The target was UPF0147 protein PF0239 from Pyrococcus furiosus: MIVEVVVMTNIEERINQIIQVLREQVVQDTAVPRNIRRAAEQAIEALQNKEKEPAVRAADAIAILEEISEDPNMPLHTRTIIWEVLGALEQIK

The starting binder was an antibody Fv: VH: EVQLVQSGAEVKKPGESLKISCKGSGYSFTDYLIGWVRQMPGKGLEWMGIIAPLNSKTRYSPSFQGQVTISADKSITTAYLQWSSLKASDTAMYYCAREDKLGNYDYWGQGTLVTVSS VL: DIVMTQTPLSSPVTLGQPASISCRSSQSLLDSIGYNLLSWLQQRPGQPPRLLIYDASNRASGVPDRFSGSGAGTDFTLKISRVEAEDVGVYYCMQLFGKSDTFGGGTKVEIK

Co-folded model of the target and the binder:
């Protein structure tokens, strides 16, 4: 149905935007510790798993990012980015 | 197959400039970081720094900060290591290596021997 | 910088016998999620380094199972259960935890 296709397209665009934030602002930031950059890569992989529903992909990514959310070595600017990504992921139902 | 192919051996005099290259192939070049490692003759390995080719952000070992420049040209999938003024103490083998998605150096270039002598 | 201390400096070994290499870091390499950010590299004569072990205990792709890594925190060990001629070379531990990567001084494994 046209409405269902539009809804799924919008959800996939939101997921792609989150992936780009993680890639550009965490994975590709040489100031971010390796374990945090690794977790961002794993979250991206979870979000790209088309065999799962978007809400499941978002939940998997949330679980990964929450494991690093209290890392004391996370730069302040990266912490803000992760918090914003978690908020955006929580909106994907 | 992933490959990192480095430029050939160099023989230089003190005070000369030099730019050596590391060309990546067989993978999406901008998806991975590239590190540089020095090995002085008969000595161990020393980390020099790392670059994200997508945005050219770098991080240097304190021992090499200000001594070398790490750069990349993503349009030709190549990373570079550069000296503005070589010293005899720069005589060494230089390796590039790719950082995998787990943060480990999984592929290494063959090395570039740089010899600096009067 | 995190200081990595390797022992022994040289390990002459009879073919088929085990070898054991120790690496100690000046501070813990255990990250907040529980990974020990320590790798082992092999450098055969005249060759670039090759990744053997990552996260202290995981074998890299294509590495024979006679190589094993163990340890945590500040103390790590690489073992070769039965040394073969192709295992001759220098072995380095490398920490990936700090702002700068650092290597141990290397351990030369050779056949006697």
């Amino acid at each position: 149905m046209i409405v269902e296709v539009v809804v799924m397209t919008n959800i996939e665009e939101r997921i792609n935007q989150i992936i780009q934030v993680l890639r550009e602002q965490v994975v590709q930031d040489t100031a971010v510790p390796r374990n945090i950059r690794r977790a961002a890569e794993q979250a991206i992989e979870a979000l790209q798993n088309k065999e799962k529903e978007p809400a499941v992909r978002a939940a998997d990514a949330i679980a990964i990012l929450e494991e690093i959310s209290e890392d004391p070595n996370m730069p302040l600017h990266t912490r803000t980015i992760i918090w914003e990504v978690l908020g955006a992921l929580e909106q994907i139902k | 197959e992933v490959q990192l192919v480095q430029s050939g051996a160099e023989v230089k005099k003190p005070g000369e400039s030099l730019k050596i290259s590391c060309k990546g192939s067989g993978y999406s070049f901008t998806d991975y970081l590239i590190g540089w490692v020095r090995q002085m003759p008969g000595k161990g390995l020393e980390w020099m720094g790392i670059i994200a080719p997508l945005n050219s952000k770098t991080r240097y070992s304190p021992s090499f900060q200000g001594q070398v420049t790490i750069s990349a040209d993503k349009s030709i999938t190549t990373a570079y290591l550069q000296w503005s003024s070589l010293k005899a103490s720069d005589t060494a083998m230089y390796y590039c290596a790719r950082e995998d998605k787990l943060g480990n150096y999984d592929y290494w270039g063959q090395g570039t021997l740089v010899t600096v002598s009067s | 910088d995190i200081v990595m201390t390797q022992t022994p400096l040289s390990s002459p070994v009879t073919l088929g016998q085990p070898a054991s290499i120790s690496c100690r870091s000046s501070q813990s390499l255990l990250d907040s999620i529980g990974y020990n950010l320590l790798s082992w590299l092999q450098q055969r004569p005249g060759q670039p380094p090759r990744l053997l072990i990552y996260d202290a205990s995981n074998r890299a792709s294509g590495v024979p199972d006679r190589f094993s890594g163990s340890g945590a925190g500040t103390d790590f060990t690489l073992k070769i259960s039965r040394v073969e001629a192709e295992d001759v070379g220098v072995y380095y531990c490398m920490q990936l935890f700090g702002k700068s990567d650092t290597f141990g001084g290397g351990t030369k494994v050779e056949i006697k």

The site centered on a target loop containing Asp29, Thr30, Ala31 and Pro33. Helical Gln28 preceded it, and a helix bearing Arg34, Asn35, Arg37, Arg38 and Glu41 followed. The antibody's CDR-H1 and CDR-H2 covered Gln28 and the loop, while CDR-H3, CDR-L2 and CDR-L3 met the arginines. CDR-L1 lay over target Asn35, Glu67, Ile68 and Asp71. Residues are numbered sequentially along each chain, not by an antibody convention.

All structures, and every judgment of whether a swap increased, reduced or maintained binding, came from computation rather than measurement. Each step was made on and compared with the baseline, the best design up to that point.

## Step 1: Heavy-chain 33

Heavy-chain Leu33Met replaced a CDR-H1 leucine that only grazed target Val27, Gln28, Thr30 and Arg37. The swap was predicted to strengthen binding and entered the baseline. Methionine packed against Gln28, Thr30 and Arg37, probably because its longer, flexible side chain reached a surface that branched leucine could not. A backbone hydrogen bond to Gln28 also shifted from heavy-chain Thr30 to heavy-chain Asp31.

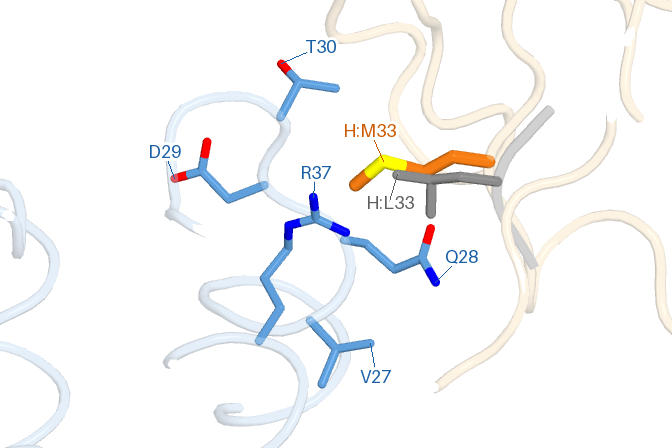
Heavy-chain Leu33Met near target Gln28, Thr30 and Arg37, with the old side chain gray, the new one orange and target residues blue. Throughout, dashed lines are the polar contacts of just the one model drawn; the text goes by what most predictions agree on, which may be fewer bonds.

## Step 2: Heavy-chain 57

Heavy-chain Lys57Val removed a CDR-H2 lysine that formed a salt bridge with target Asp29. The calculation disfavored it, and lysine stayed. Valine rested against target Thr30, but the salt bridge was gone, as was the hydrogen bond from heavy-chain Arg59 to the Thr30 backbone. Nonpolar contact seemed a poor substitute for polar bonding along this loop.

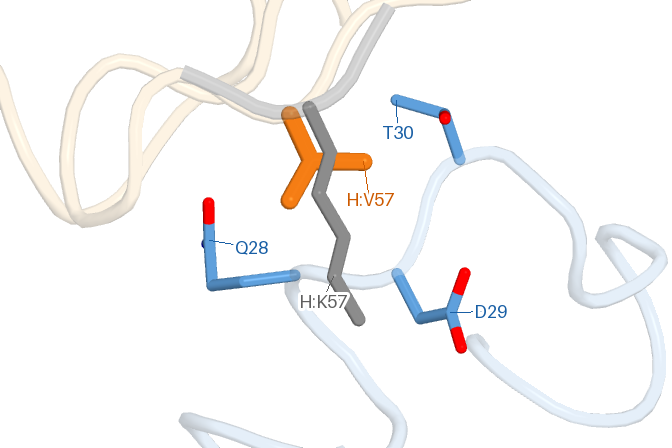
Heavy-chain Lys57Val beside target Gln28, Asp29 and Thr30.

## Step 3: Heavy-chain 103

In CDR-H3, heavy-chain Gly103Tyr added a ring where glycine had hydrogen-bonded through its backbone to target Arg34. Predicted binding hardly changed, so glycine was kept. Tyrosine lay against target Arg34, Arg37 and Arg38 and bonded to the Arg37 backbone. These gains may merely have offset the lost bond to Arg34.

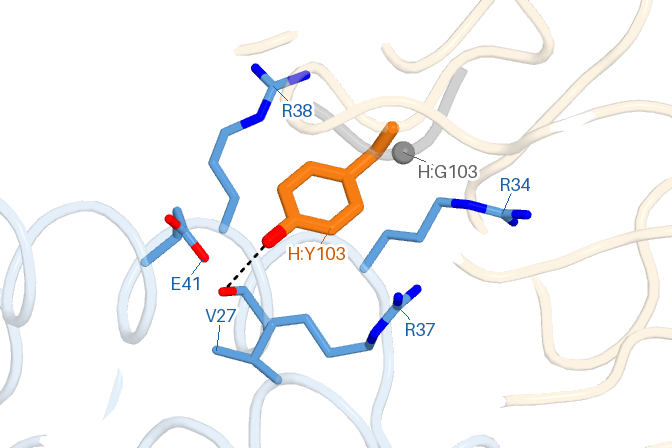
Heavy-chain Gly103Tyr among target Arg34, Arg37 and Arg38.

## Step 4: Heavy-chain 101, light-chain 33 and 98

Heavy-chain Lys101Leu was combined with light-chain Ile33Asn and Gly98Ser. The CDR-H3 lysine had packed and formed a salt bridge with target Glu41, the CDR-L1 isoleucine had rested on Glu67 and Ile68, and the CDR-L3 glycine had lacked a consistent partner. The set was about level by the score and was not adopted. Leucine kept the Glu41 packing without the charge pair, asparagine only brushed target Ala39, Glu67 and Ile68, and serine scarcely reached Arg34. The individual effects could have been small or could have cancelled.

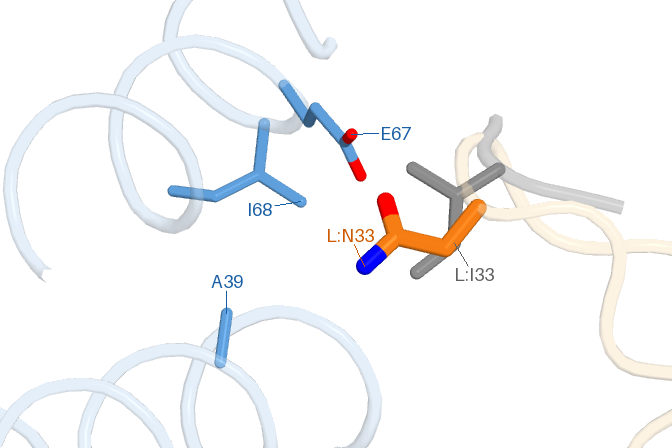
Light-chain Ile33Asn near target Ala39, Glu67 and Ile68.

## Step 5: Heavy-chain 99

Heavy-chain Glu99Trp replaced the CDR-H3 glutamate that formed salt bridges with target Arg34 and Arg37. This swap was expected to hurt and was dropped. Tryptophan packed against the same arginines, while heavy-chain Met33 lost contact with Arg37. A neutral ring probably could not replace a carboxylate between these positive charges.

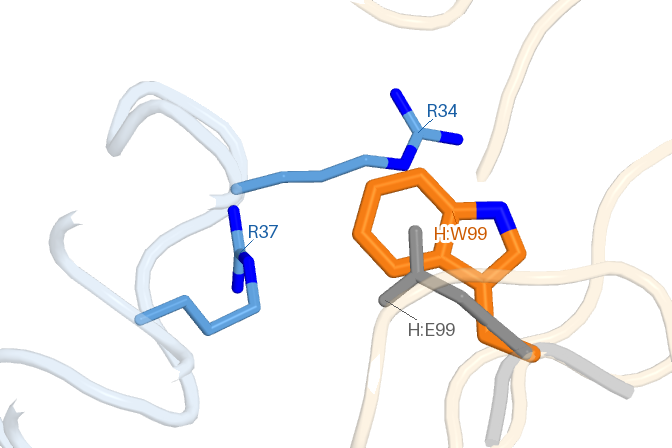
Heavy-chain Glu99Trp beside target Arg34 and Arg37.

## Step 6: Heavy-chain 102 and 103, light-chain 31

Heavy-chain Leu102Trp and Gly103Trp came with light-chain Asp31Tyr. The leucine had held target Arg38 through packing and a backbone hydrogen bond, the glycine had bonded to Arg34, and the CDR-L1 aspartate had touched Asn35. The variant was far inferior by the score, and the baseline stood.

Both tryptophans preserved the backbone bonds, with Trp103 spreading over the target arginines and Glu41, and the tyrosine reached target Pro33 and Asn73. However, heavy-chain Ile50 and Arg59 no longer packed against target Thr30. The combined bulk may have disturbed the fit, though no single swap could be blamed.

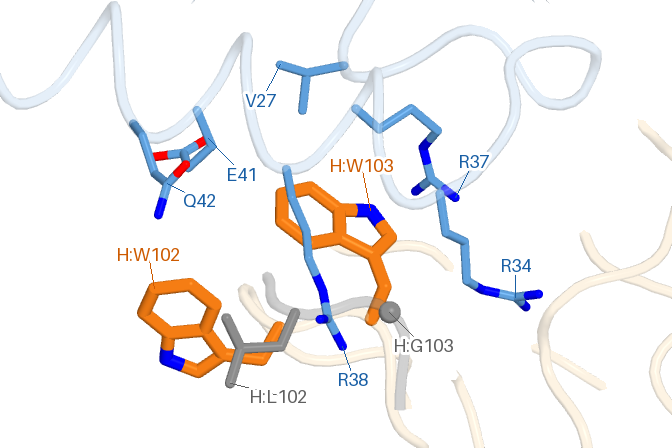
Heavy-chain Leu102Trp and Gly103Trp near target Arg34, Arg37, Arg38 and Glu41.

## Step 7: Heavy-chain 101, light-chain 31 and 99

Heavy-chain Lys101Leu returned, now with light-chain Asp31Ala and Lys99Leu. The heavy-chain lysine had paired with target Glu41 and the aspartate had touched Asn35, whereas the light-chain lysine, in CDR-L3, had made no lasting contact. The calculation favored the combination, and all three swaps were carried forward.

Heavy-chain Leu101 and light-chain Ala31 retained their predecessors' packing, and light-chain Leu99 gained contact with target Ala31 and Pro33. That hydrophobic patch was a plausible source of the gain, but its contribution was not isolated.

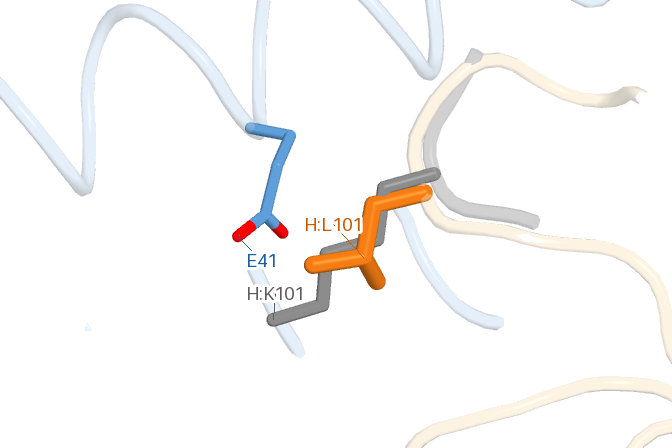
Heavy-chain Lys101Leu beside target Glu41.

## Step 8: Heavy-chain 33 and 58, light-chain 33

This step joined heavy-chain Met33Ser and Thr58Ile with light-chain Ile33Asn. Methionine had covered target Gln28, Thr30 and Arg37, the CDR-H2 threonine had made a backbone hydrogen bond to Thr30, and the isoleucine by now only skimmed Glu67 and Ile68. Binding was predicted to weaken, so none was kept.

The asparagine hydrogen-bonded to target Asn35, but the serine hardly reached Thr30 and heavy-chain Ile58 had no stable contact. Losing methionine's packing was a likely cost, in keeping with step 1.

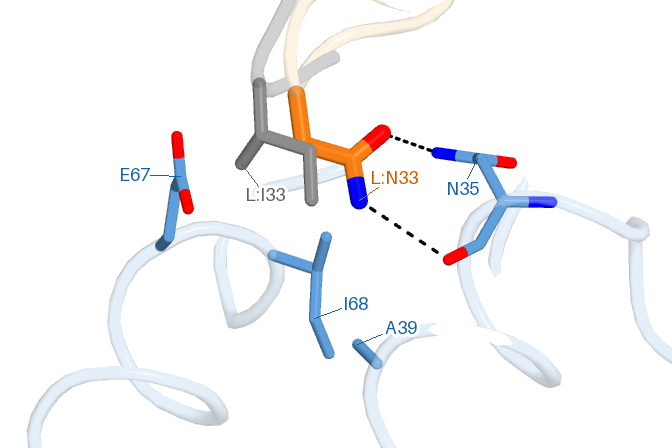
Light-chain Ile33Asn near target Asn35, Glu67 and Ile68.

## Step 9: Heavy-chain 50, light-chain 99 and 101

Heavy-chain Ile50His accompanied light-chain Leu99Met and Asp101Gln. The CDR-H2 isoleucine had rested on target Thr30 and the leucine on Ala31 and Pro33, while the CDR-L3 aspartate had formed a salt bridge with Arg34. The set was strongly disfavored by the calculation and was discarded.

Histidine added a hydrogen bond to the target Thr30 backbone, methionine retained only Pro33, and glutamine hydrogen-bonded to Arg34 without balancing its charge. The missing salt bridge was a reasonable suspect, although the other swaps may have contributed.

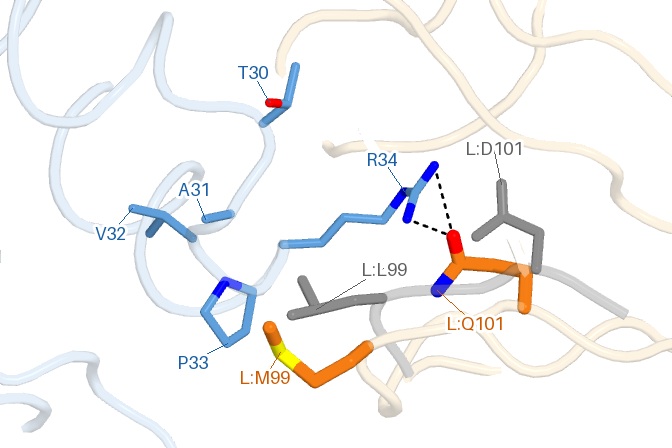
Light-chain Leu99Met and Asp101Gln near target Ala31, Pro33 and Arg34.

## Step 10: Light-chain 33

Light-chain Ile33Asn was next made alone, replacing the isoleucine that lightly touched target Glu67 and Ile68. It was slightly superior by the score and joined the baseline. Asparagine packed against both residues and hydrogen-bonded to the side chain and backbone of target Asn35, while light-chain Ser32 regained packing with Asp71. The amide apparently satisfied polar groups that a hydrocarbon could not.

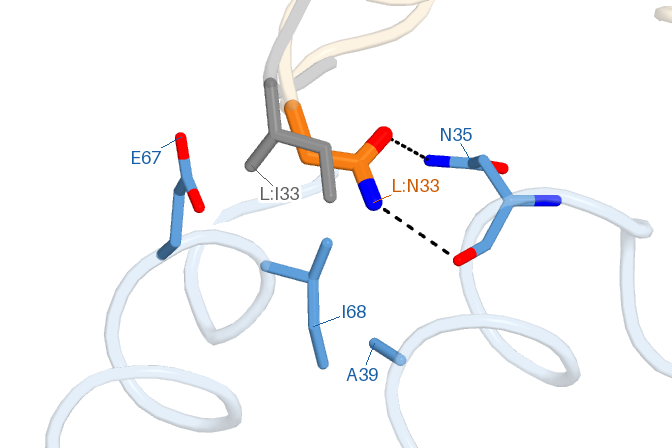
Light-chain Ile33Asn with target Asn35, Ala39, Glu67 and Ile68.

## Step 11: Heavy-chain 58

Heavy-chain Thr58Ile, also made alone, changed the residue whose backbone bonded to target Thr30. The calculation showed no clear preference, and threonine remained. Isoleucine barely met Thr30, but new packing elsewhere, on target Asp29 and Val32, may have compensated. Together with step 10, this pointed to heavy-chain Met33Ser as the likely liability in step 8.

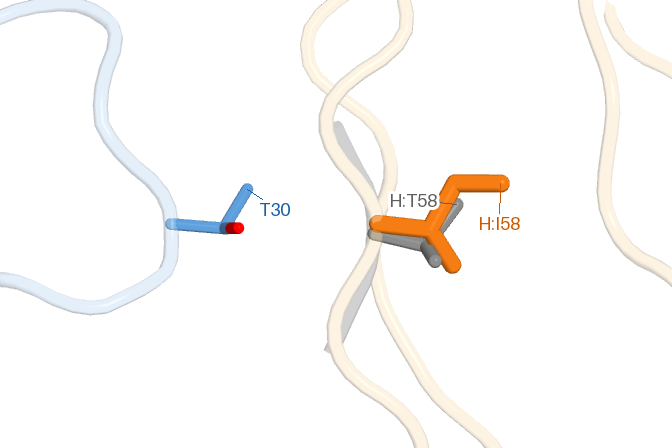
Heavy-chain Thr58Ile beside target Thr30.

## Step 12: Light-chain 55

Light-chain Asp55Glu lengthened the CDR-L2 acid paired with target Arg38. It was expected neither to help nor to hurt and was not retained. Glutamate preserved the salt bridge, suggesting that either acid could serve, even though some heavy-chain contacts with target Asp29, Thr30 and Arg38 lapsed.

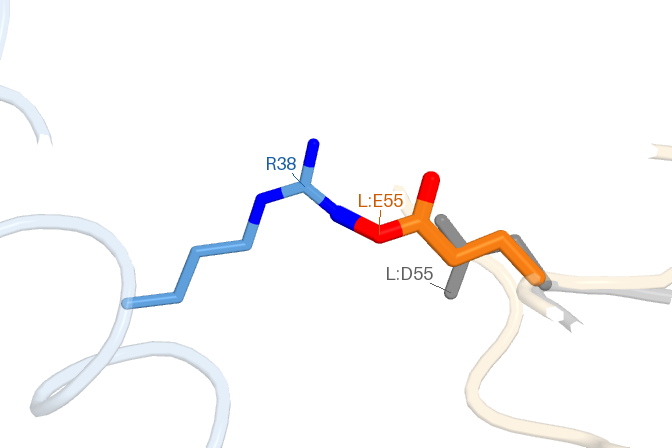
Light-chain Asp55Glu beside target Arg38.

## Step 13: Light-chain 33

Light-chain Asn33Leu replaced the amide that bonded to target Asn35 and lay against Glu67 and Ile68. A slight weakening of binding was predicted, so asparagine stayed. Leucine packed against target Ala39, Glu67 and Ile68 but lost the bonds to Asn35. As with isoleucine, hydrophobic contact seemed worth a little less here than hydrogen bonding.

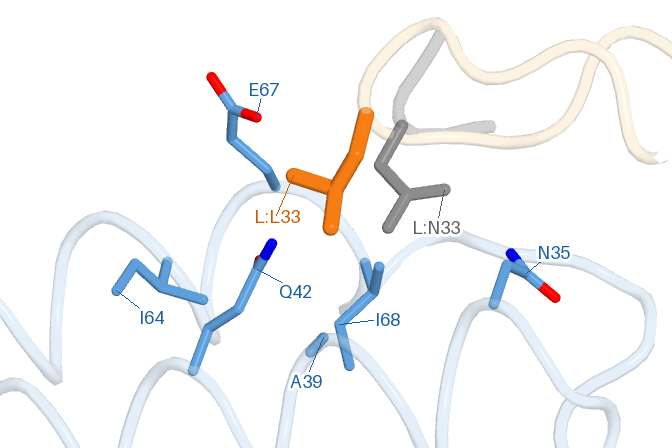
Light-chain Asn33Leu near target Asn35, Ala39, Glu67 and Ile68.

## Step 14: Heavy-chain 31 and 54, light-chain 32

Heavy-chain Asp31Glu and Leu54Arg were tried with light-chain Ser32Phe. The aspartate's backbone and the CDR-H2 leucine had both contacted target Gln28, and the serine had hydrogen-bonded to Asn35 and Asp71. By the score the variant was roughly equivalent, leaving the baseline unchanged.

Glutamate kept the backbone bond. Arginine formed a salt bridge with target Glu24 but approached positively charged Arg23, and phenylalanine traded hydrogen bonds for packing on Glu70, Asp71 and Pro72. Gains and costs may have balanced.

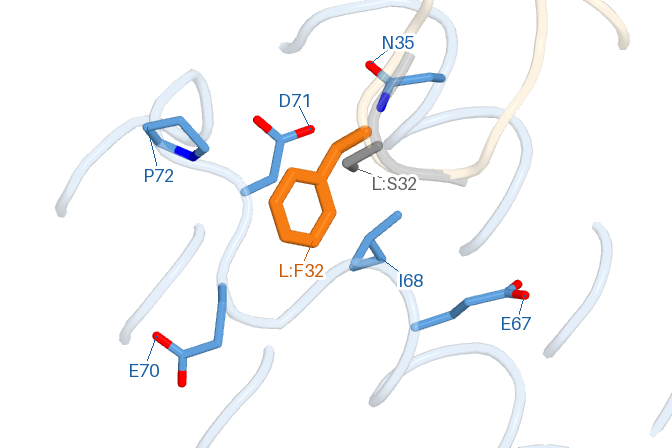
Light-chain Ser32Phe near target Asn35, Glu70, Asp71 and Pro72.

## Step 15: Heavy-chain 57

Heavy-chain Lys57Ser again removed the lysine paired with target Asp29. Predicted binding stayed about the same, and lysine was retained. Serine hydrogen-bonded to the side chain and backbone of target Thr30, and nearby CDR-H2 residues gained contacts with Glu24 and Gln28. Set beside valine in step 2, this suggested that the position needed polar bonding but not necessarily a charge.

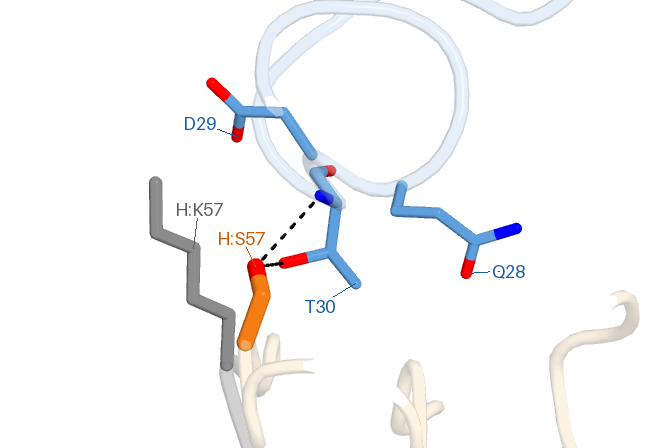
Heavy-chain Lys57Ser beside target Gln28, Asp29 and Thr30.

## Step 16: Heavy-chain 33, light-chain 31 and 33

Heavy-chain Met33Trp was combined with the light-chain reversions Ala31Asp and Asn33Ile. Methionine had packed against target Gln28, Thr30 and Arg37, while alanine had touched Asn35 and asparagine had bonded to it. The set was predicted to weaken binding greatly and was rejected.

Tryptophan added a hydrogen bond to target Gln28 and packing on Asp29, but heavy-chain Ile50 lost its packing on target Thr30, and heavy-chain Arg59 its hydrogen bond there. Aspartate still touched Asn35, whereas isoleucine could not bond to it. Since asparagine's advantage had been slight, crowding by tryptophan, the restored aspartate or both probably added to the loss.

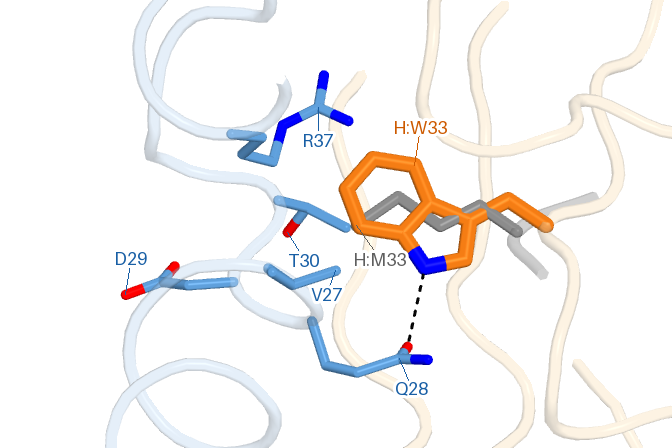
Heavy-chain Met33Trp near target Gln28, Asp29, Thr30 and Arg37.

## Step 17: Heavy-chain 51

Heavy-chain Ile51Ser shortened a CDR-H2 residue in marginal contact with target Thr30. The calculation was essentially indifferent, and isoleucine stayed. Serine made no persistent target contact, so this side chain probably contributed little to the interface.

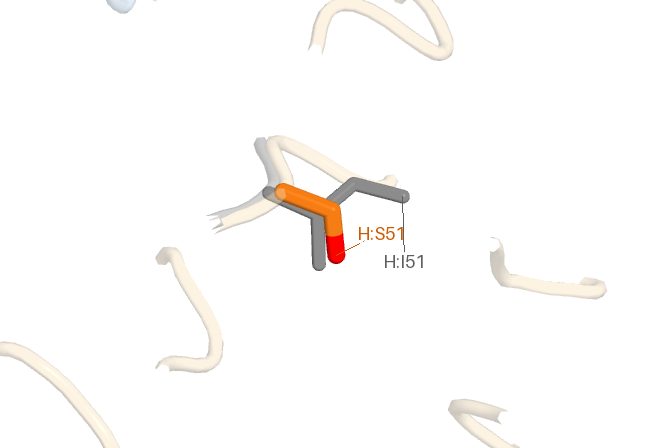
Heavy-chain Ile51Ser, with no target residue near enough to be drawn.

## Step 18: Light-chain 96

Light-chain Leu96Glu placed an acid where a CDR-L3 leucine lay against target Arg34. No appreciable change in binding was predicted, and the swap was left out. Glutamate packed against Arg34 without forming a salt bridge, perhaps because heavy-chain Glu99 and light-chain Asp101 already paired with it.

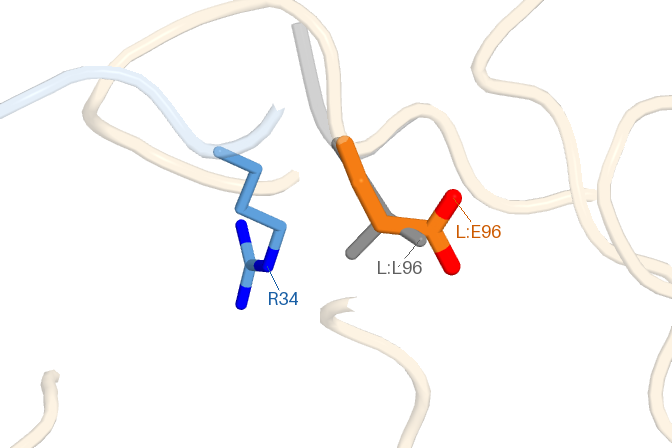
Light-chain Leu96Glu beside target Arg34.

## The resulting design

The best design overall was the baseline established in step 10: VH: EVQLVQSGAEVKKPGESLKISCKGSGYSFTDYMIGWVRQMPGKGLEWMGIIAPLNSKTRYSPSFQGQVTISADKSITTAYLQWSSLKASDTAMYYCAREDLLGNYDYWGQGTLVTVSS VL: DIVMTQTPLSSPVTLGQPASISCRSSQSLLASNGYNLLSWLQQRPGQPPRLLIYDASNRASGVPDRFSGSGAGTDFTLKISRVEAEDVGVYYCMQLFGLSDTFGGGTKVEIK

It carried heavy-chain Leu33Met and Lys101Leu with light-chain Asp31Ala, Ile33Asn and Lys99Leu. It was far superior to the start by the score, and its interface was modelled with confidence.

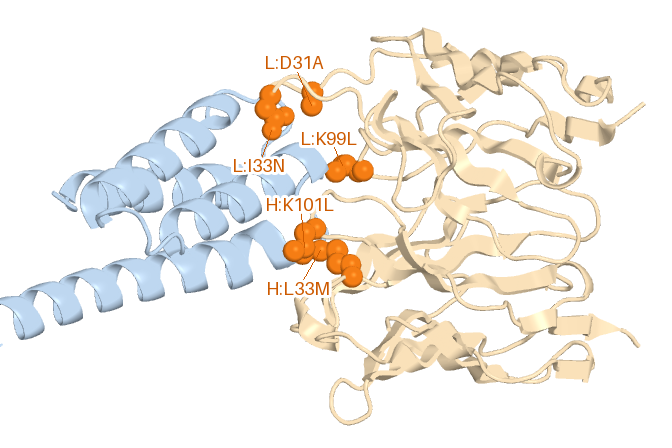
The whole final complex, with the target pale blue, the binder pale orange and side chains that differ from the start as orange spheres.

The predictions favored a binder that met the target's arginines with acids: heavy-chain Glu99 for Arg34 and Arg37, light-chain Asp101 for Arg34, and either acid at light-chain 55 for Arg38. Around target Gln28 to Thr30, they favored flexible methionine at heavy-chain 33 and a polar residue, lysine or serine, at heavy-chain 57, with heavy-chain Ile50 and Arg59 seated against Thr30. Near target Asn35, they slightly preferred a hydrogen-bonding asparagine at light-chain 33. Leucines at heavy-chain 101 and light-chain 99 and alanine at light-chain 31 were supported only as a group.

The predictions argued against neutralizing the acids around target Arg34, shrinking heavy-chain Met33 or putting nonpolar valine at heavy-chain 57. Combinations with tryptophan at heavy-chain 33, or at 102 and 103, were strongly disfavored. Overall, they favored moderately sized side chains that added packing or hydrogen bonds while preserving the arginine salt bridges and the fit around target Thr30.